# A nanobody against an archaeal Gins51 C-terminal domain-containing protein

A lysine on one of the target's helices is the landmark of this site, meeting the nanobody's framework, CDR1 and CDR3 at once. The target is an archaeal Gins51 C-terminal domain-containing protein, possibly just one domain of it.

Target: MINDKVTEILKELTRTLLREYEEKKLIQLDRYFYQRLMKCISKLRSSPTDEIKLREHLIDFLTKRFRELITVRMCKAMYSYALDGSIERNFLLPEEKQILDIILGKIEKLVQGQRIEIHGLKREYRIVRFLKPYPRFVASDSLSYGPFAAEDIAFIPSSDAKDLKEREIVEII

Starting nanobody: QVQLQESGGGLVQAGGSLRLSCAASGSIFPLAVMGWYRQAPGKQREFVAISVDDLRLYAGSVKGRFTISRDNAKNTVYLQMNSLEPEDTAVYYCNVDIARGDYWGQGTQVTVSA

Here is the predicted structure of the unmutated complex.
């Protein structure tokens, strides 16, 4: 069922996205805007309706524009960080701060050469540099890797990295 | 500035049809939300129909009877109103919502006689 609340948040999201595209800097958003949008989408999903295709189309539209808004705002934050090492955190919503902190943390780990834990995986992985060409192989995680040329960088399970290092095929970074 | 010019209102018998037009004085993006609202005497302005991208939404009271459409080449939005009833009597307003602001037309009177 389409009502004034749904039309108003649709208009607010669309206007906000357009403003975000036009402005170089982050736009100040209402602190609860993302929560209101998520609540609206959740309510649409759970509401009974005779117009299932319209509801799905509306949810897809809102979700697509929501993703675009988050994405463009994260791009602005990362661009500002790249230019001068600063981010206007006052203009970020709480959900955005959490995302950004994760990204920046992982970037710093790469710069320091530290091991990166891949979300959703239970095994340890290592970054390796191939010292010589090596053909495609199936690793201990049952995934296919390669083929590799000398000097290629790869992210493979620790047990496979150790084996290949012992065979002088890779260097562990 | 965006300026909006509505046309096509008037007096019609119940069961009749009217087509409202709203011409905008500028470029309109597909992401601009364009639509129609109406206000009957003594009542709050209410949503009738909106168009954005390929999405078309209608108020329950007009669903199946009214159709919103856009002509991007002419910067114009239309409201085809069929099977009109006396309850549709109102001033109809064109609305365009873009980054620069929320713009409204002057309104056009639609009167449906029994």
């Amino acid at each position: 069922m389409i009502n004034d609340k749904v039309t108003e948040i649709l208009k607010e999201l669309t206007r906000t996205l357009l403003r975000e595209y036009e402005e170089k800097k982050l736009i100040q958003l209402d602190r609860y805007f993302y929560q209101r949008l998520m609540k609206c989408i959740s309510k649409l999903r759970s509401s009974p309706t005779d117009e299932i295709k319209l509801r799905e189309h509306l949810i897809d539209f809102l979700t697509k524009r929501f993703r675009e808004l988050i994405t463009v705002r994260m791009c602005k934050a990362m661009y500002s960080y790249a230019l001068d090492g600063s981010i206007e955190r006052n203009f970020l919503l709480p959900e955005e701060k959490q995302i950004l902190d994760i990204i920046l943390g992982k970037i710093e780990k790469l710069v320091q050469g530290q091991r990166i834990e891949i979300h959703g995986l239970k095994r340890e992985y290592r970054i390796v540099r191939f010292l010589k060409p090596y053909p495609r192989f199936v690793a201990s995680d049952s995934l296919s890797y390669g083929p590799f040329a000398a000097e290629d960088i790869a992210f493979i399970p620790s047990s496979d990295a150790k084996d290949l290092k012992e065979r002088e095929i890779v260097e562990i970074i | 500035q965006v300026q909006l010019q509505e046309s096509g209102g008037g007096l019609v018998q119940a069961g009749g049809s009217l087509r409202l037009s709203c011409a905008a004085s500028g470029s309109i993006f597909p992401l601009a939300v364009m639509g129609w609202y109406r206000q009957a005497p003594g009542k709050q302005r209410e949503f009738v129909a909106i168009s954005v991208d390929d999405l078309r939404l209608y108020a329950g009271s007009v669903k199946g009877r009214f159709t919103i459409s856009r002509d991007n080449a002419k910067n114009t939005v239309y409201l085809q109103m069929n099977s009109l009833e006396p309850e549709d009597t109102a001033v109809y307003y064109c609305n365009v919502d873009i980054a620069r602001g929320d713009y409204w037309g002057q309104g056009t009177q639609v009167t449906v006689s029994a």

Numbering runs sequentially along each chain, without an antibody scheme. The lysine is target K11, in a helical stretch with T7, R15, L18, R19 and E22, while CDR2 reaches target H57, L58, F61 and R65. Every swap is in the binder, and each mutant is compared with the parent, the best design so far. All structures and outcomes here are computational predictions, and none has been measured experimentally.

## CDR2 and the contacts around L18

The interface after I50Y+V52Q is plausibly far less stable. In the parent's CDR2, I50 rests on target T7 and V52 on target F61. The mutant has no reliable pose, so I can only infer that added bulk or polarity disrupts this packing.

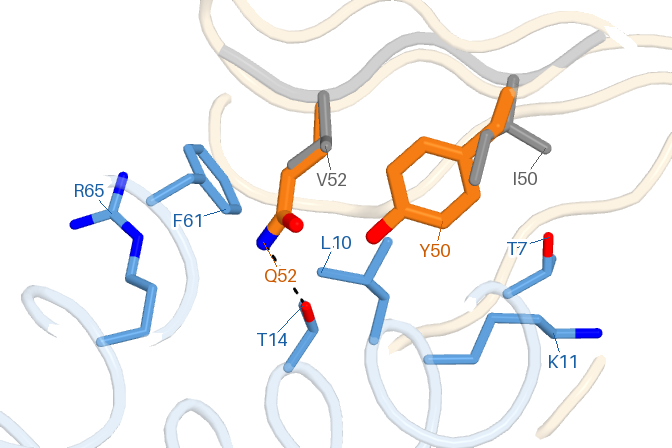
I50Y+V52Q near target T7, K11 and F61, with old side chains gray, new ones orange and target residues blue. Dashes in these pictures mark polar contacts in a single prediction; the text counts only contacts that most of the models share.

Following A99V, the binder is predicted to bind more weakly. A99 in CDR3 lies against target L18 and R19. Valine's placement is uncertain, but its branched, greasy side chain may fit poorly there.

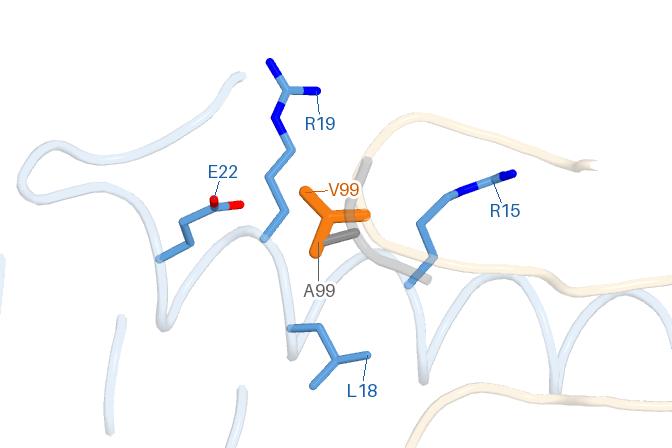
A99V with target R15, L18, R19 and E22.

The L31F+G101D mutant should bind less avidly than the parent. L31 in CDR1 contacts target L18 and R65, while G101 in CDR3 has no steady partner. Without a trustworthy pose, I can't separate the larger ring from the new charge.

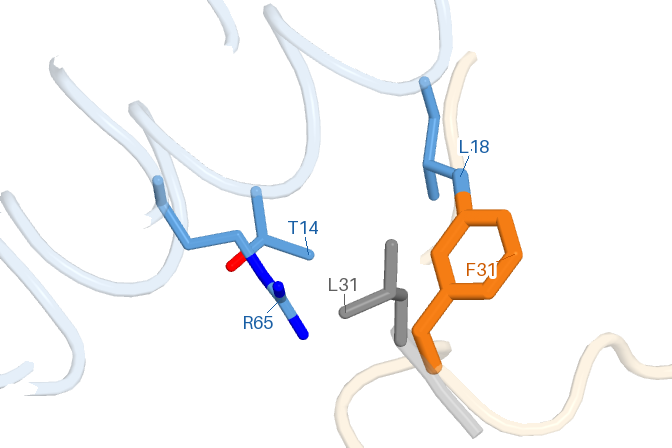
L31F beside target T14, L18 and R65.

The D53G+D97L variant shows essentially unchanged predicted binding, so the parent stays. It gives up the salt bridges from D53 to target R65 and from D97 to target R15, plus the hydrogen bond from binder N95 to K11. However, L97 lies along K11 and R15, whose long carbon stems can support a leucine. Gains and losses may cancel.

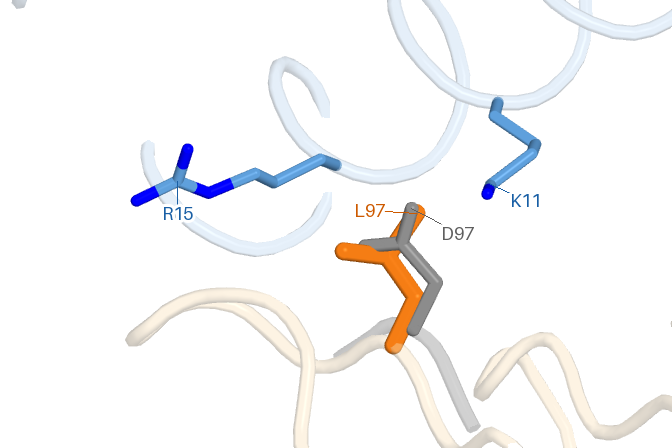
D97L beside target K11 and R15.

The interface after L55I+Y58F is plausibly less stable. Binder L55 nestles among target H57, L58 and F61, whereas binder Y58 only grazes target I2. I suspect the altered branching at 55, but the swaps come together and yield no dependable pose.

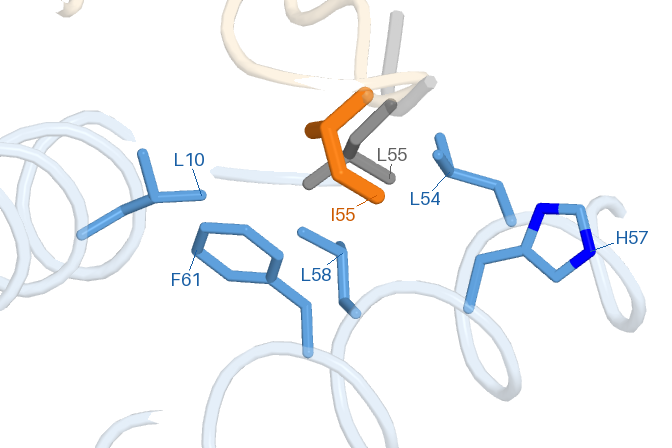
L55I among target L10, H57, L58 and F61.

Following V52W, the binder is expected to bind much more weakly. No convincing pose emerges. Tryptophan is hydrophobic but far larger than valine, which suggests limited room against target F61.

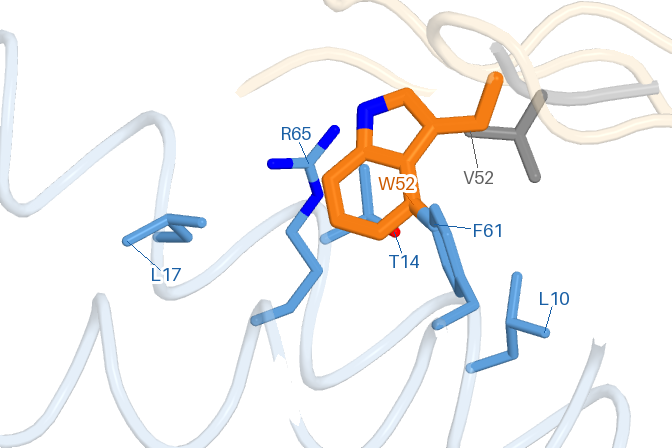
V52W near target L10, T14 and F61.

## The K11-to-E22 helix and its surroundings

The D97L+A99S mutant should bind more avidly, and it becomes the parent. L97 again trades a salt bridge for packing along target K11 and R15. S99 keeps alanine's contacts with L18 and R19, hydrogen-bonds to target E22, and reaches R15 through its backbone. A small hydroxyl seems well suited here, though neither swap is tried alone on this parent.

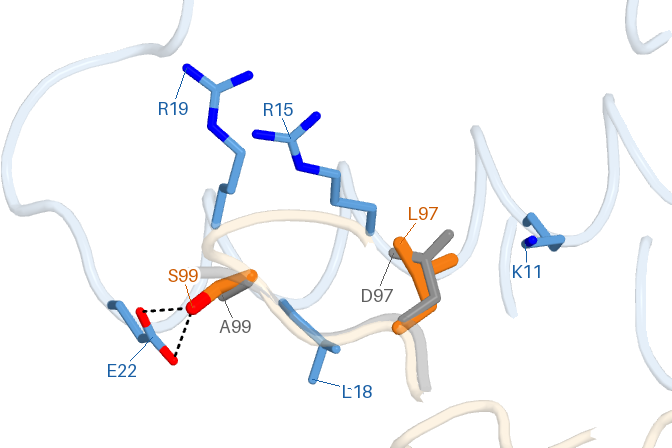
D97L+A99S along target K11, R15, L18, R19 and E22.

The L57Y+N95R variant shows far poorer predicted binding. In the parent, binder L57 covers target I2, and N95 hydrogen-bonds to K11. The new pose is unresolved; arginine could repel the lysine, and tyrosine could add crowding.

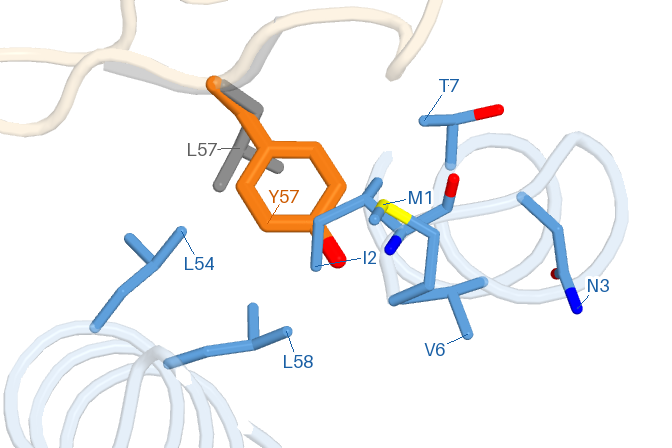
L57Y, laid onto the parent's pose, near target I2, T7 and L58.

The interface after I98T is plausibly as stable as before, and the swap is not kept. Both side chains only brush target R15 and L18, so this CDR3 position seems to gain little from being hydrophobic.

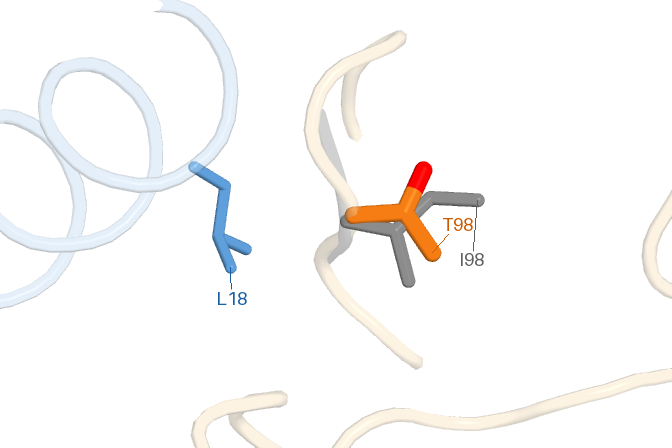
I98T beside target L18.

Following F29H, the binder is predicted to bind more strongly, making this the new parent. Histidine in CDR1 leans on target L18 as phenylalanine did, while binder L31 loses touch with T14. The ring is smaller and more polar, but the contacts don't explain the gain.

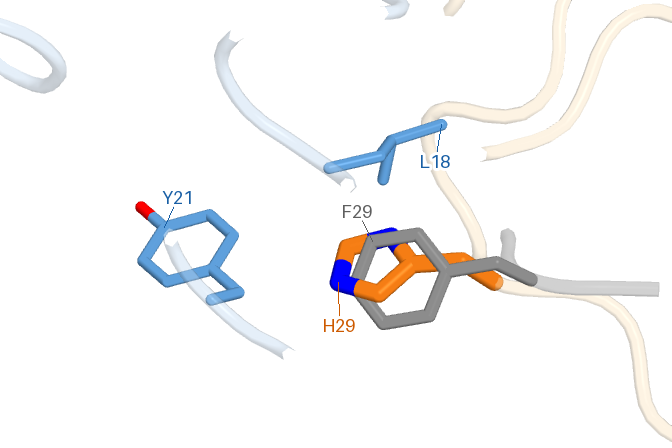
F29H near target L18 and Y21.

The V33T+I98T mutant should bind more avidly, and both swaps carry forward. In this parent V33 sits on target T14; the similarly shaped, more polar T33 sits on K11. The backbone hydrogen bond to R15 now comes from T98 instead of S99 and R100, binder L31 gains L18 and F61, and binder D102 loses a salt bridge to K11. Since I98T was neutral on an earlier parent, V33T may matter more, but it is never isolated.

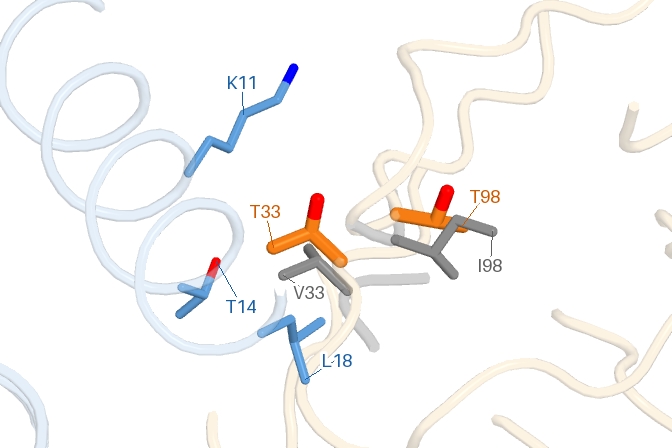
V33T+I98T with target K11, T14 and L18.

The I50Q+L97I variant shows poorer predicted binding. Glutamine scarcely reaches target T7 and K11, where I50 was packed, while I97 retains leucine's partners. The T33 and N95 contacts with K11 and the T98 bond to R15 also go. Lost hydrophobic packing at 50 is a reasonable suspect, though either swap could contribute.

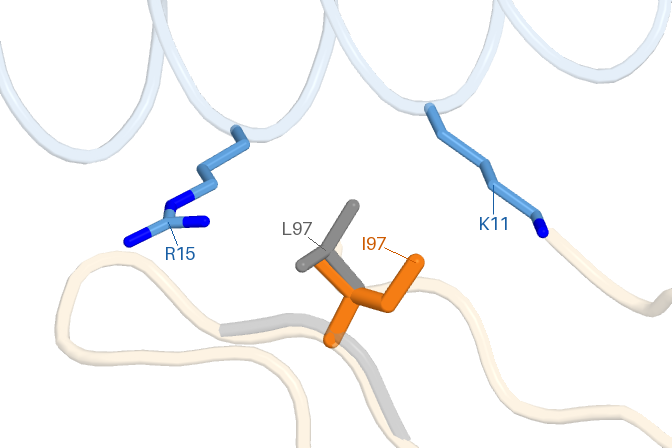
L97I beside target K11 and R15.

## The charged flanks at E22 and R65

The interface after D53G+S99D is plausibly less stable. G53 loses the salt bridge to target R65 and most of the contact with F61. D99 still touches L18 and R19, but replaces the hydrogen bond to target E22 with a nearby like charge. Both changes could hurt.

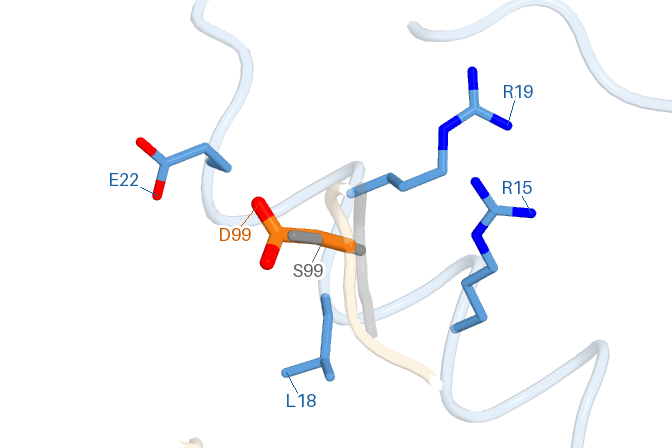
S99D with target R15, L18, R19 and E22.

Following S99G, the binder is expected to bind more weakly. Glycine gives up both the E22 hydrogen bond and the packing on target L18 and R19. Together with the valine and aspartate mutants, this suggests that position 99 needs a small, uncharged side chain.

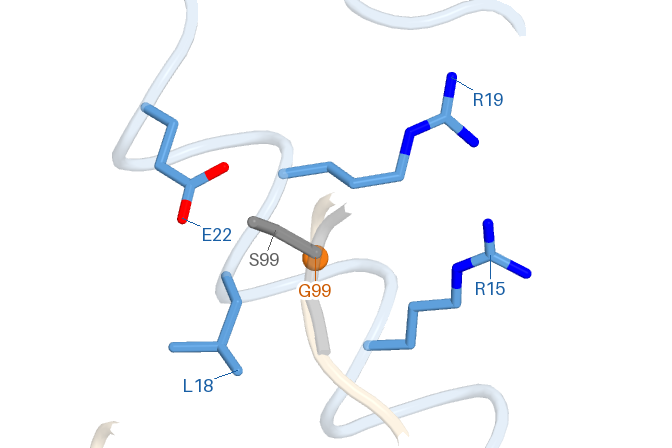
S99G with target R15, L18, R19 and E22.

## H57, L18 and K11

The D54G+T98N mutant should bind less avidly than the parent. G54 loses aspartate's hydrogen bond and packing with target H57, while N98 preserves the backbone bond to R15. That points toward position 54, although binder L31, L55 and N95 also lose contacts and the swaps are not separated.

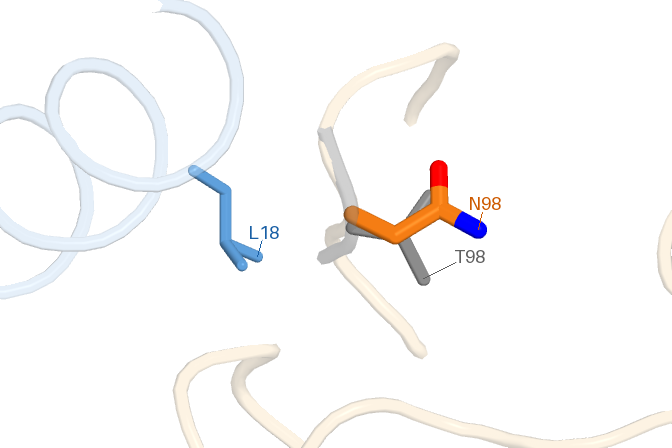
T98N beside target L18.

The A32L+G101E variant shows far poorer predicted binding. L32 in CDR1 makes real contact with target L18, which alanine only skimmed, and E101 stays as marginal to R15 as glycine was. Meanwhile, binder D53 leaves F61 and N95 loses its bond to K11. The extra bulk or the loss of glycine's flexibility may shift the loops.

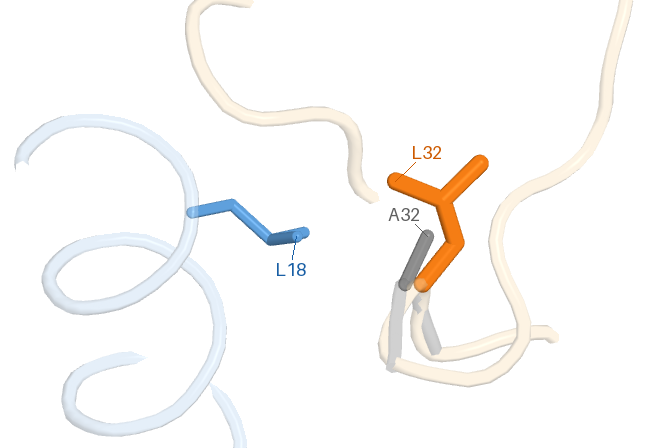
A32L beside target L18.

The interface after N95K is plausibly far less stable. A hydrogen bond to target K11 gives way to two positive charges close together, and binder L31, T33 and F47 lose packing. A new salt bridge from binder D102 to R15 evidently doesn't compensate. Repulsion would also fit the earlier N95R mutant.

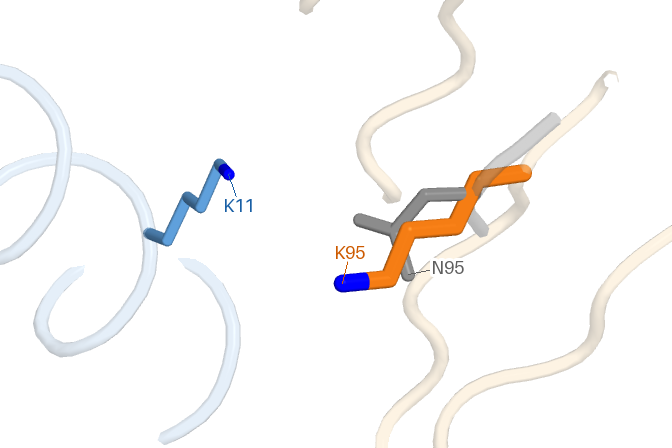
N95K beside target K11.

## The whole interface

The best design carries F29H+V33T+D97L+I98T+A99S. Its predicted binding is far better than the starting nanobody's, with moderate confidence in the modelled interface.

Final nanobody: QVQLQESGGGLVQAGGSLRLSCAASGSIHPLATMGWYRQAPGKQREFVAISVDDLRLYAGSVKGRFTISRDNAKNTVYLQMNSLEPEDTAVYYCNVLTSRGDYWGQGTQVTVSA

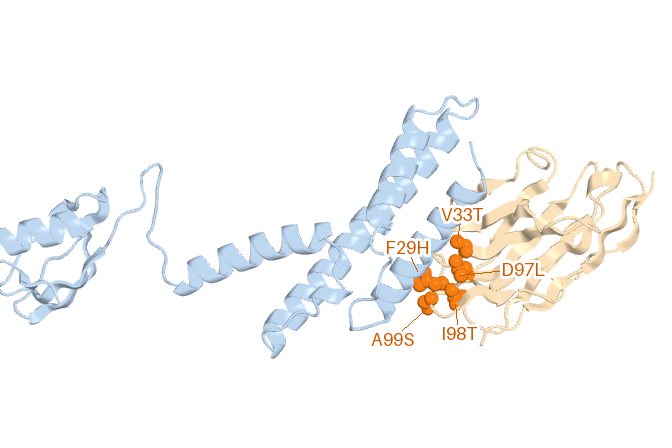
The final complex, with the target pale blue, the binder pale orange and the changed side chains as orange spheres.

Around target K11, the predictions favor neutral partners: binder Y37 and N95 for hydrogen bonds, and T33, I50 and L97 for packing. At the other end of that stretch, they favor a small hydroxyl at 99 to reach target E22, with H29 and L31 against L18. Position 98 takes isoleucine or threonine and contacts R15 through its backbone in the final model.

In CDR2, the models favor keeping compact hydrophobic side chains, with V52 and L55 against target L10 and F61, and L57 on I2. Binder D53 and D54 supply the polar contacts to R65 and H57, though the evidence for them comes from paired swaps. Framework F47 covers target I2 and T7, and K63 pairs with E51; neither is varied.

The predictions argue most clearly against a positive charge at 95, a bulky ring at 52, and valine or glycine at 99. Paired swaps also caution against acids at 99 and 101, larger side chains at 31 and 32, and replacing I50.